Side-chain substitutions in a nanobody directed at a DUF768 protein

The starting design was a nanobody (VHH) modelled against a DUF768 domain-containing protein from Alphaproteobacteria, lying across a short target loop and the helices on either side of it. All structures and binding effects described here were computed, and none was measured. Residues are numbered sequentially along each chain, not by an antibody scheme.

Target sequence: MDVHTTKFITDWTTEHAPPGAVRDRRVEASRLAARLLNHGATKGLEREDIEEAIGADLEFYMFQAISKAMKQHNGMSDRALRDTPRLRGTLHLSI

Starting nanobody: DVQLVESGGGLVQPGGSLRLSCAASESLSRLLTMAWYRQGPGEQRELVAVITSRLTTVYADSVKGRFTISRDNAKNMVYLLMSNLRPEDTAVYYCNRFNAEPWGQGTQVTVSS

Predicted structure:
Amino acid sequence: MDVHTTKFITDWTTEHAPPGAVRDRRVEASRLAARLLNHGATKGLEREDIEEAIGADLEFYMFQAISKAMKQHNGMSDRALRDTPRLRGTLHLSI
Amino acid sequence: DVQLVESGGGLVQPGGSLRLSCAASESLSRLLTMAWYRQGPGEQRELVAVITSRLTTVYADSVKGRFTISRDNAKNMVYLLMSNLRPEDTAVYYCNRFNAEPWGQGTQVTVSS
């Protein structure tokens, strides 16, 4: 396992995960995965290299990253979340 | 292509337990992320539990503390142990890789008095 590759993936994902609630985490996970694959390709990384480094399917990894970013956003912006109607209807699952 | 066959469903009273099984047609050690999904009457299919190749598990809030996902790579099996079942757990349960197709037949779980 290449620690340089693992750090690249984790840093990129943390920086690019959506900062708030999303309507469909699976759709956003697929979009985020595609963005990482495109960026990784410019650095010679294929899906197989990335998935070996993270130990999971890339889309699931991104699904988790989006879920974590959403929870951190909720905790840091609780007042804003209570006042934002679109967040009331978008997420009731915690995974 | 990997074939996945679900079994172990049935009729159970509220508070009861069931263990679902998922048999894979090829080595499970190469399947990074396995999951159980369920689809209730008139509902969309939802993710219930996930287990990674590193044995990290994640659960939907509605089943935390009641359901346990596990995998046995030597036997090419994934399991879902369901305890303290509720009528709301009534659904067809599917095993699959995360974000993959096609879906198997599933196994029906019915929780009713």
């Amino acid at each position: 396992m290449d620690v340089h590759t693992t750090k690249f993936i984790t840093d990129w994902t943390t920086e690019h995960a959506p900062p708030g609630a999303v309507r469909d985490r699976r759709v956003e996970a697929s979009r985020l995965a595609a963005r990482l694959l495109n960026h990784g390709a410019t650095k010679g990384l294929e899906r197989e290299d990335i998935e070996e480094a993270i130990g999971a399917d890339l889309e699931f990894y991104m699904f988790q990253a989006i879920s974590k970013a959403m929870k951190q956003h909720n905790g840091m912006s609780d007042r804003a979340l209570r006042d934002t109607p679109r967040l009331r209807g978008t997420l009731h699952l915690s995974i | 292509d990997v074939q996945l066959v679900e079994s172990g469903g049935g009729l159970v009273q509220p508070g009861g337990s069931l263990r679902l099984s998922c048999a894979a047609s090829e080595s499970l050690s190469r399947l990074l992320t396995m999951a159980w999904y369920r689809q209730g009457p008139g509902e969309q299919r939802e993710l219930v539990a996930v287990i990674t190749s590193r044995l990290t598990t994640v659960y939907a809030d509605s089943v935390k503390g009641r359901f346990t996902i596990s995998r046995d790579n030597a036997k090419n099996m994934v399991y879902l142990l369901m305890s303290n079942l509720r009528p709301e757990d009534t659904a067809v349960y599917y095993c699959n890789r995360f974000n993959a197709e096609p879906w198997g037949q599933g196994t029906q779980v019915t929780v009713s008095s």

The target's F60 lay at the centre of the site, surrounded by binder T33 from CDR1, V50, T52 and V58 from CDR2, and F98 from CDR3. Binder F98 also met target E59 and F63, and the framework residue L47 leaned on that same F63. Binder L32 rested against target E51, A56 and D57, while binder T33, S53 and R54 made hydrogen bonds to the target backbone at D57, G55 and A53, respectively. Each variant was made from, and compared with, the incumbent, the best design up to that point.

The first variant, R54->F/V58->S, was predicted to be tolerated, with no clear gain or loss, and the starting design stayed in place. Phenylalanine could not repeat the arginine side chain's hydrogen bond to target A53, and serine offered less nonpolar surface to target F60 than valine. The variant could not be placed reliably, so any compensating contacts remained unknown.

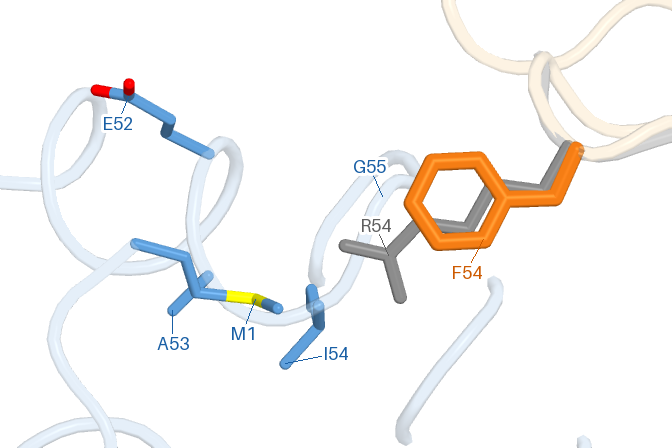
R54->F laid onto the earlier pose near target A53, I54 and G55, with the old side chain gray, the new one orange and target residues blue. Throughout, dashed lines are the polar contacts of just the one model drawn; the text follows the consensus of the predictions, so the two can differ.

T33->H was expected to reduce affinity. The threonine had both hydrogen-bonded to the backbone of target D57 and touched target F60. No dependable binding arrangement emerged for the histidine, but its ring was plausibly too large, or its polar atoms wrongly placed, to do both jobs.

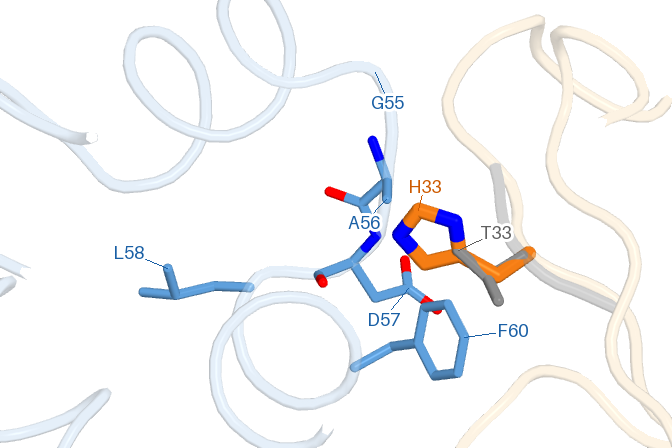
T33->H laid onto the earlier pose beside target A56, D57 and F60.

With R54->F/T57->R, the modelled interface improved, and this variant became the incumbent. Binder F54 gave up the hydrogen bond to target A53 and lay against target A53, I54 and G55, where an aromatic ring could plausibly cover the end of the helix. The nanobody moved, its S53 gaining a main-chain hydrogen bond with target G55 and its L47 leaving target F63. Binder position 57 made no persistent contact with either side chain, although an indirect contribution from the arginine could not be excluded.

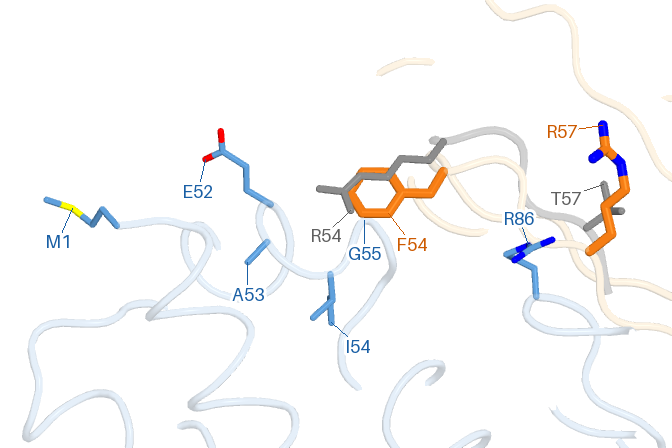
R54->F/T57->R with target A53, I54, G55 and R86.

T33->Y/V50->H was predicted to bind much worse. Binder T33 had been hydrogen-bonding to target D57 and, like binder V50, touching target F60. The new rings may have crowded that phenylalanine, in keeping with the earlier histidine at position 33, but the complex was too uncertain to show this.

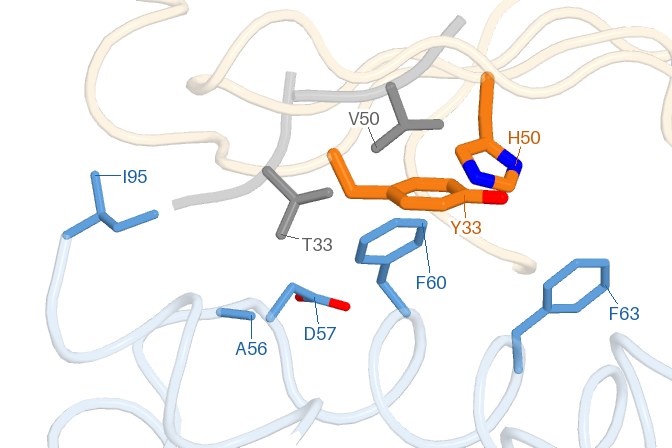
T33->Y/V50->H with target D57, F60 and F63.

N99->W was expected to enhance affinity greatly and was carried forward. The incumbent's asparagine in CDR3 had formed a hydrogen bond with target R26; the tryptophan lay against that arginine instead, and the nanobody resettled on the target. An indole ring offers a broad, electron-rich face to an arginine's positive charge and aliphatic stem, which probably served better than an exposed hydrogen bond competing with water. Because the substitution was made alone, the predicted gain could be assigned to it.

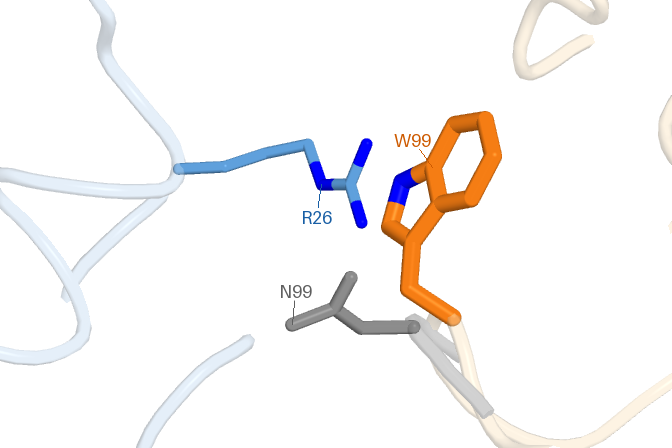
N99->W beside target R26.

The modelled interface deteriorated sharply with L32->V/F98->L. Binder L32 had reached target E51 and A56, and binder F98 had spanned target E59, F60 and F63. Both replacements were hydrophobic but smaller, suggesting that reach or shape mattered at one or both sites, though the new contacts could not be established.

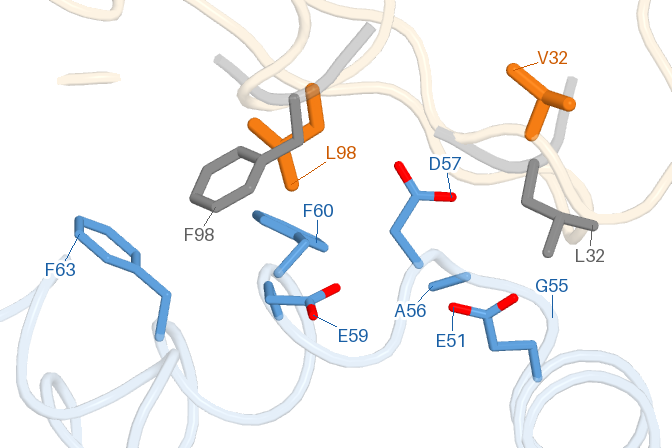
L32->V/F98->L laid onto the earlier pose near target E51, A56, E59, F60 and F63.

F54->M/W99->V was predicted to be severely damaging. It removed the binder's rings from target A53, I54 and G55 and from target R26, and no credible complex resulted. Flexible methionine and short valine are both nonpolar, but neither supplies the flat face that these surfaces may have preferred.

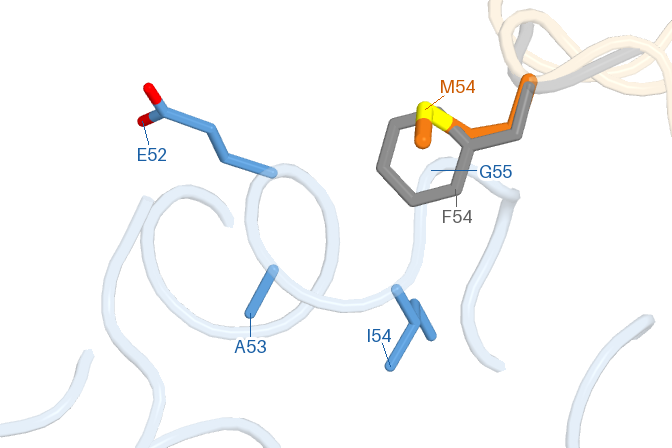
F54->M laid onto the earlier pose near target A53, I54 and G55.

A large reduction in affinity was expected for L32->K/V50->N. Lysine brought a charge to the contact with target E51 and A56, and asparagine put a polar amide beside target F60. Any attraction between the lysine and the nearby glutamate did not rescue the variant, whose position on the target was unresolved. The cost of stripping water from polar groups was a possible cause.

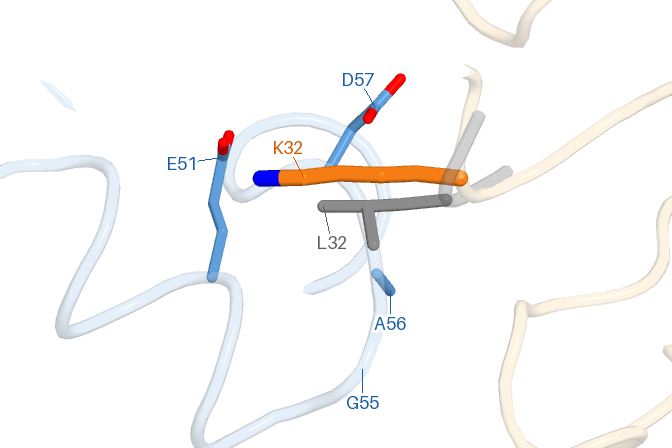
L32->K laid onto the earlier pose near target E51, A56 and D57.

L32->N/F98->V was also predicted to bind far worse. Asparagine is close to leucine in size but would make a less hydrophobic partner for target A56, while valine could cover little of target E59, F60 and F63. With no trustworthy model of the complex, neither explanation could be confirmed.

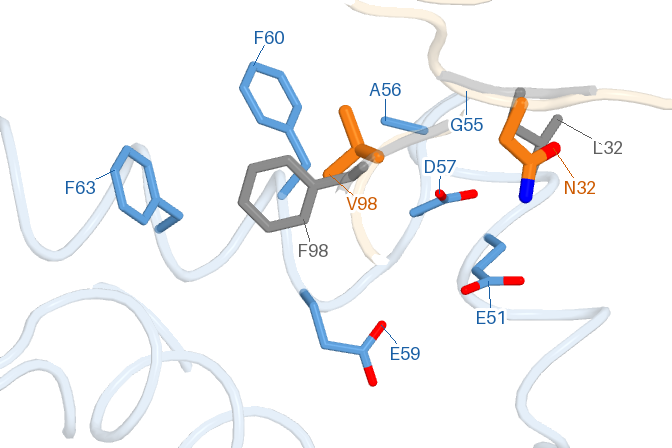
L32->N/F98->V laid onto the earlier pose near target E51, A56, E59, F60 and F63.

For L32->F/F98->L, the modelled interface deteriorated badly and the binding arrangement became uncertain. The pair left the composition unchanged, in effect moving a ring from target F60 and F63 to the neighbourhood of target E51 and A56. The placement of hydrophobic bulk therefore seemed to matter more than its total amount.

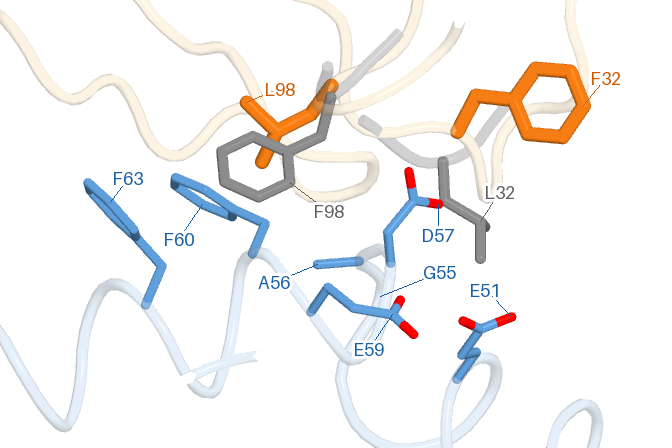
L32->F/F98->L laid onto the earlier pose near target E51, A56, F60 and F63.

L32->Y/V58->T was expected to reduce affinity greatly. Tyrosine may have been too bulky beside target E51 and A56, and threonine exchanged a methyl group for a hydroxyl where binder V58 had touched target F60 and Q64. The variant gave no reliable contacts by which to separate these effects.

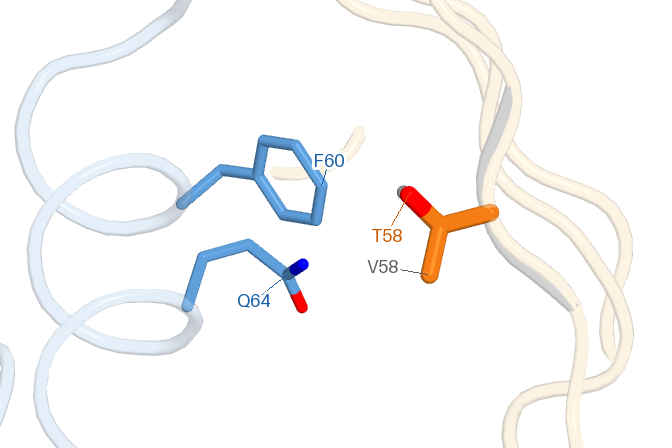
V58->T laid onto the earlier pose beside target F60 and Q64.

F54->L/V58->I was predicted to be highly damaging, despite its conservative chemistry. Leucine removed the flat ring from target A53, I54 and G55, and isoleucine added bulk beside target F60 and Q64. Either could have spoiled a close fit, but the nanobody's placement was too doubtful to tell.

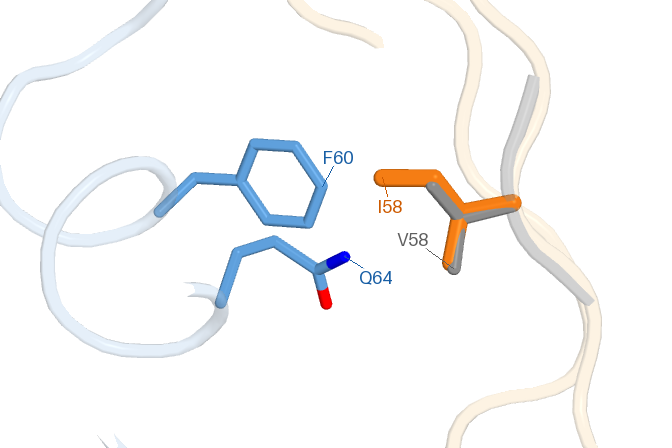
V58->I laid onto the earlier pose beside target F60 and Q64.

M34->L/V58->S was predicted to be advantageous and became the new incumbent. Where valine had leaned on target F60 and Q64, binder S58 formed a hydrogen bond with Q64 and touched I95, the target's C-terminal residue. A small hydroxyl side chain plausibly suited this partly polar edge, and binder L32 also gained contact with target G55. Binder position 34 had no lasting contact before or after, but might have acted through the nanobody's core. Since V58->S had earlier been part of a pair with no net effect, the serine could not be given sole credit.

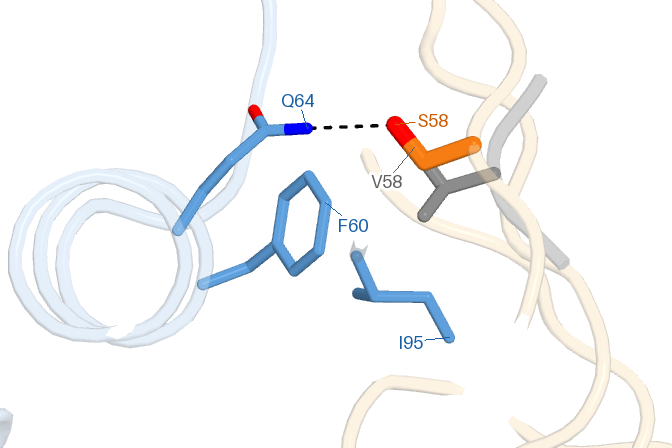
V58->S with target F60, Q64 and I95.

L32->P/F54->G was predicted to bind much worse. Binder P32 retained target A56 and D57 but lost E51 and G55. Binder G54 made a main-chain hydrogen bond with target G55, while the ring's contacts with target M1, A53, I54 and G55 disappeared. The backbone bond apparently could not make up for so much lost surface, and both substitutions may also have altered the flexibility of their loops.

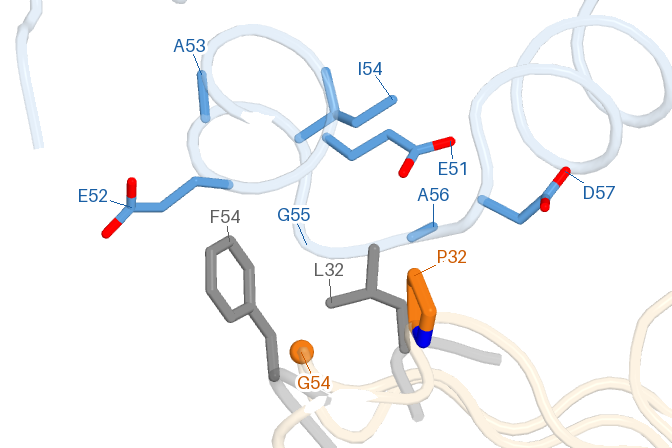
L32->P/F54->G with target E51, A53, I54, G55, A56 and D57.

F54->R/W99->N, which restored two starting residues, was expected to reduce affinity sharply. The binder lost its aromatic cover over target M1, A53, I54 and G55 and over target R26, and no convincing complex was obtained. This agreed with the earlier predicted gain from tryptophan alone, while leaving the share of position 54 open.

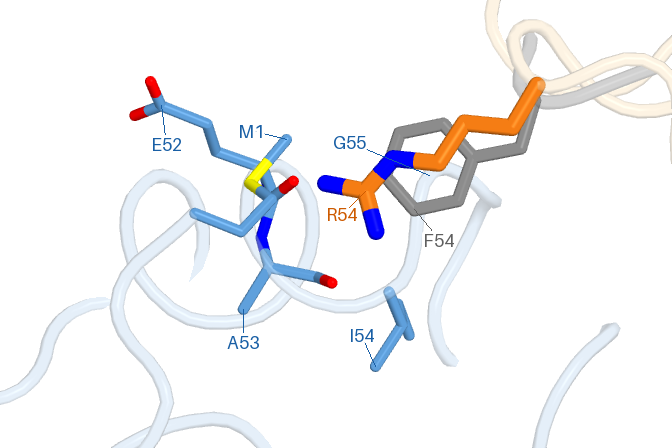
F54->R laid onto the earlier pose near target M1, A53, I54 and G55.

The modelled interface deteriorated greatly with F54->R/S58->N. Binder N58 kept the serine's hydrogen bond to target Q64 and its contact with target I95. Binder R54 hydrogen-bonded to the backbone of target E52 and A53 and still touched G55, but no longer covered M1 or I54. In addition, binder T52 parted from target A56, and binder S53 lost its main-chain bond with target G55. The visible losses thus clustered around position 54, suggesting that the ring helped seat CDR2, although a cost from the asparagine remained possible.

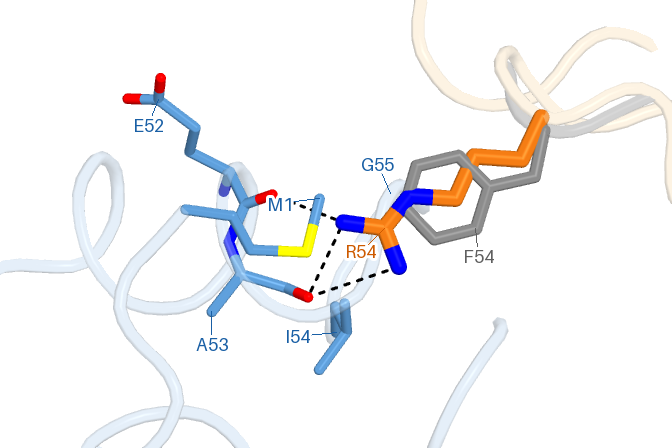
F54->R, with the old binder laid onto the new pose, near target M1, E52, A53, I54 and G55.

L32->T/F98->M was predicted to be very damaging. Threonine was shorter and more polar than the leucine lying along target E51, G55, A56 and D57, and methionine lacked the rigid ring that had met target E59, F60 and F63. These were plausible causes only, since the variant's contacts were undetermined.

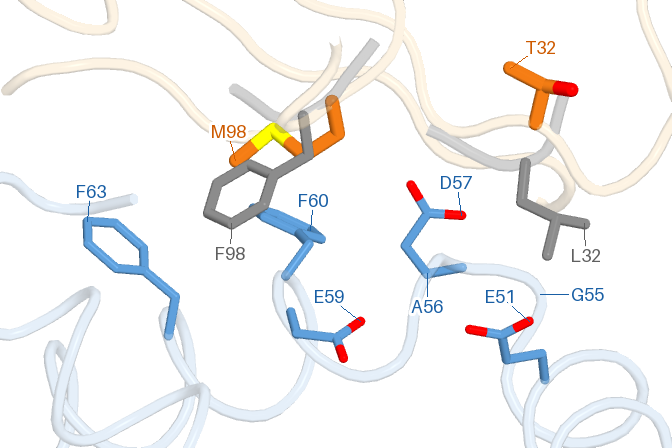
L32->T/F98->M laid onto the earlier pose near target E51, A56, D57, F60 and F63.

S58->K/R97->Y was expected to bind far worse and had no well-defined position on the target. Lysine put a long, charged chain where the serine had fitted beside target Q64 and I95. Binder R97 had only grazed target D57, so its direct contacts explained little, though its charge may have complemented this acidic surface.

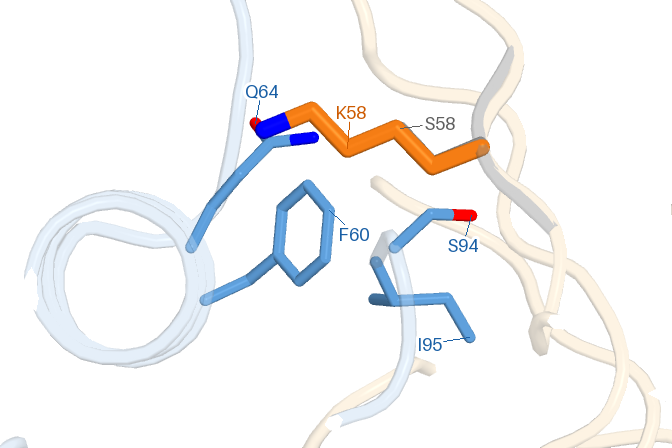
S58->K laid onto the earlier pose near target F60, Q64, S94 and I95.

With S58->N/F98->L, the modelled interface again deteriorated severely, leaving no reliable contacts to inspect. Asparagine had previously been able to reach target Q64 and I95, which directed suspicion at the loss of the binder's ring from target E59, F60 and F63. Both substitutions, however, had appeared only in unfavorable pairs, so neither could be cleared.

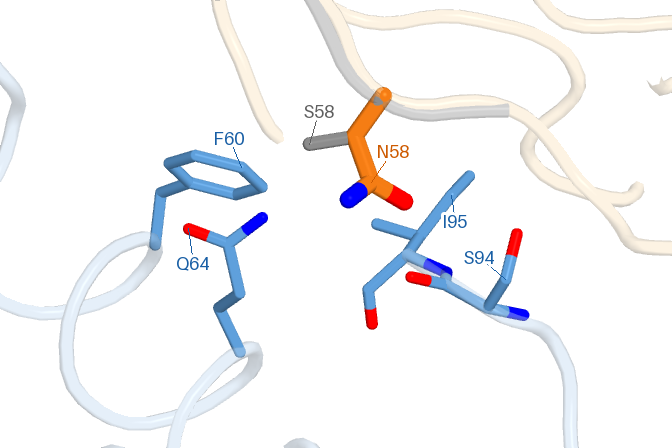
S58->N laid onto the earlier pose near target F60, Q64 and I95.

The best design overall was the incumbent carrying M34->L/R54->F/T57->R/V58->S/N99->W. It was predicted to bind far better than the starting nanobody, and its interface was modelled with moderate confidence.

Final nanobody: DVQLVESGGGLVQPGGSLRLSCAASESLSRLLTLAWYRQGPGEQRELVAVITSFLTRSYADSVKGRFTISRDNAKNMVYLLMSNLRPEDTAVYYCNRFWAEPWGQGTQVTVSS

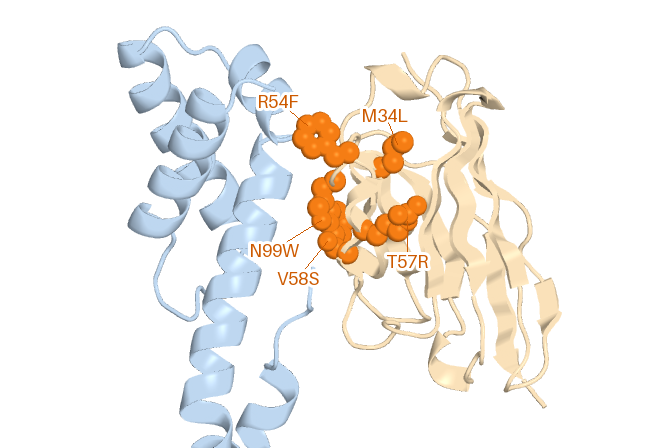
The whole final complex, with the target pale blue, the binder pale orange and side chains that differ from the start as orange spheres.

Taken together, the predictions favored a close-fitting, largely hydrophobic centre with aromatic residues at its margins. Binder T33, V50, T52 and F98 enclosed target F60, with F98 extending to target E59 and F63. Binder L32 lay along target E51 and the G55 to D57 loop, whose backbone was held by binder T33 and S53. The clearest preference was for tryptophan at binder position 99, against target R26. Phenylalanine was favored at binder position 54, over target M1, A53, I54 and G55, and serine at position 58, beside target Q64, although both were tested only in pairs. The target's C-terminus completed the site: its I95 met binder L47, V50, S58 and the backbone of Y59, and its S94 hydrogen-bonded to binder D61.

The predictions argued against bulky rings at binder position 33, polar residues at position 50, and giving up the aromatic side chains at 54, 98 or 99. Every variant that replaced binder L32 or F98 was predicted to bind far worse, but each carried another substitution, so the individual requirements remained inferences. What the models favored for this target was a leucine along its loop, small side chains for hydrogen bonding, and flat aromatic faces over its F60 and F63, its helix end at A53 and I54, and its R26.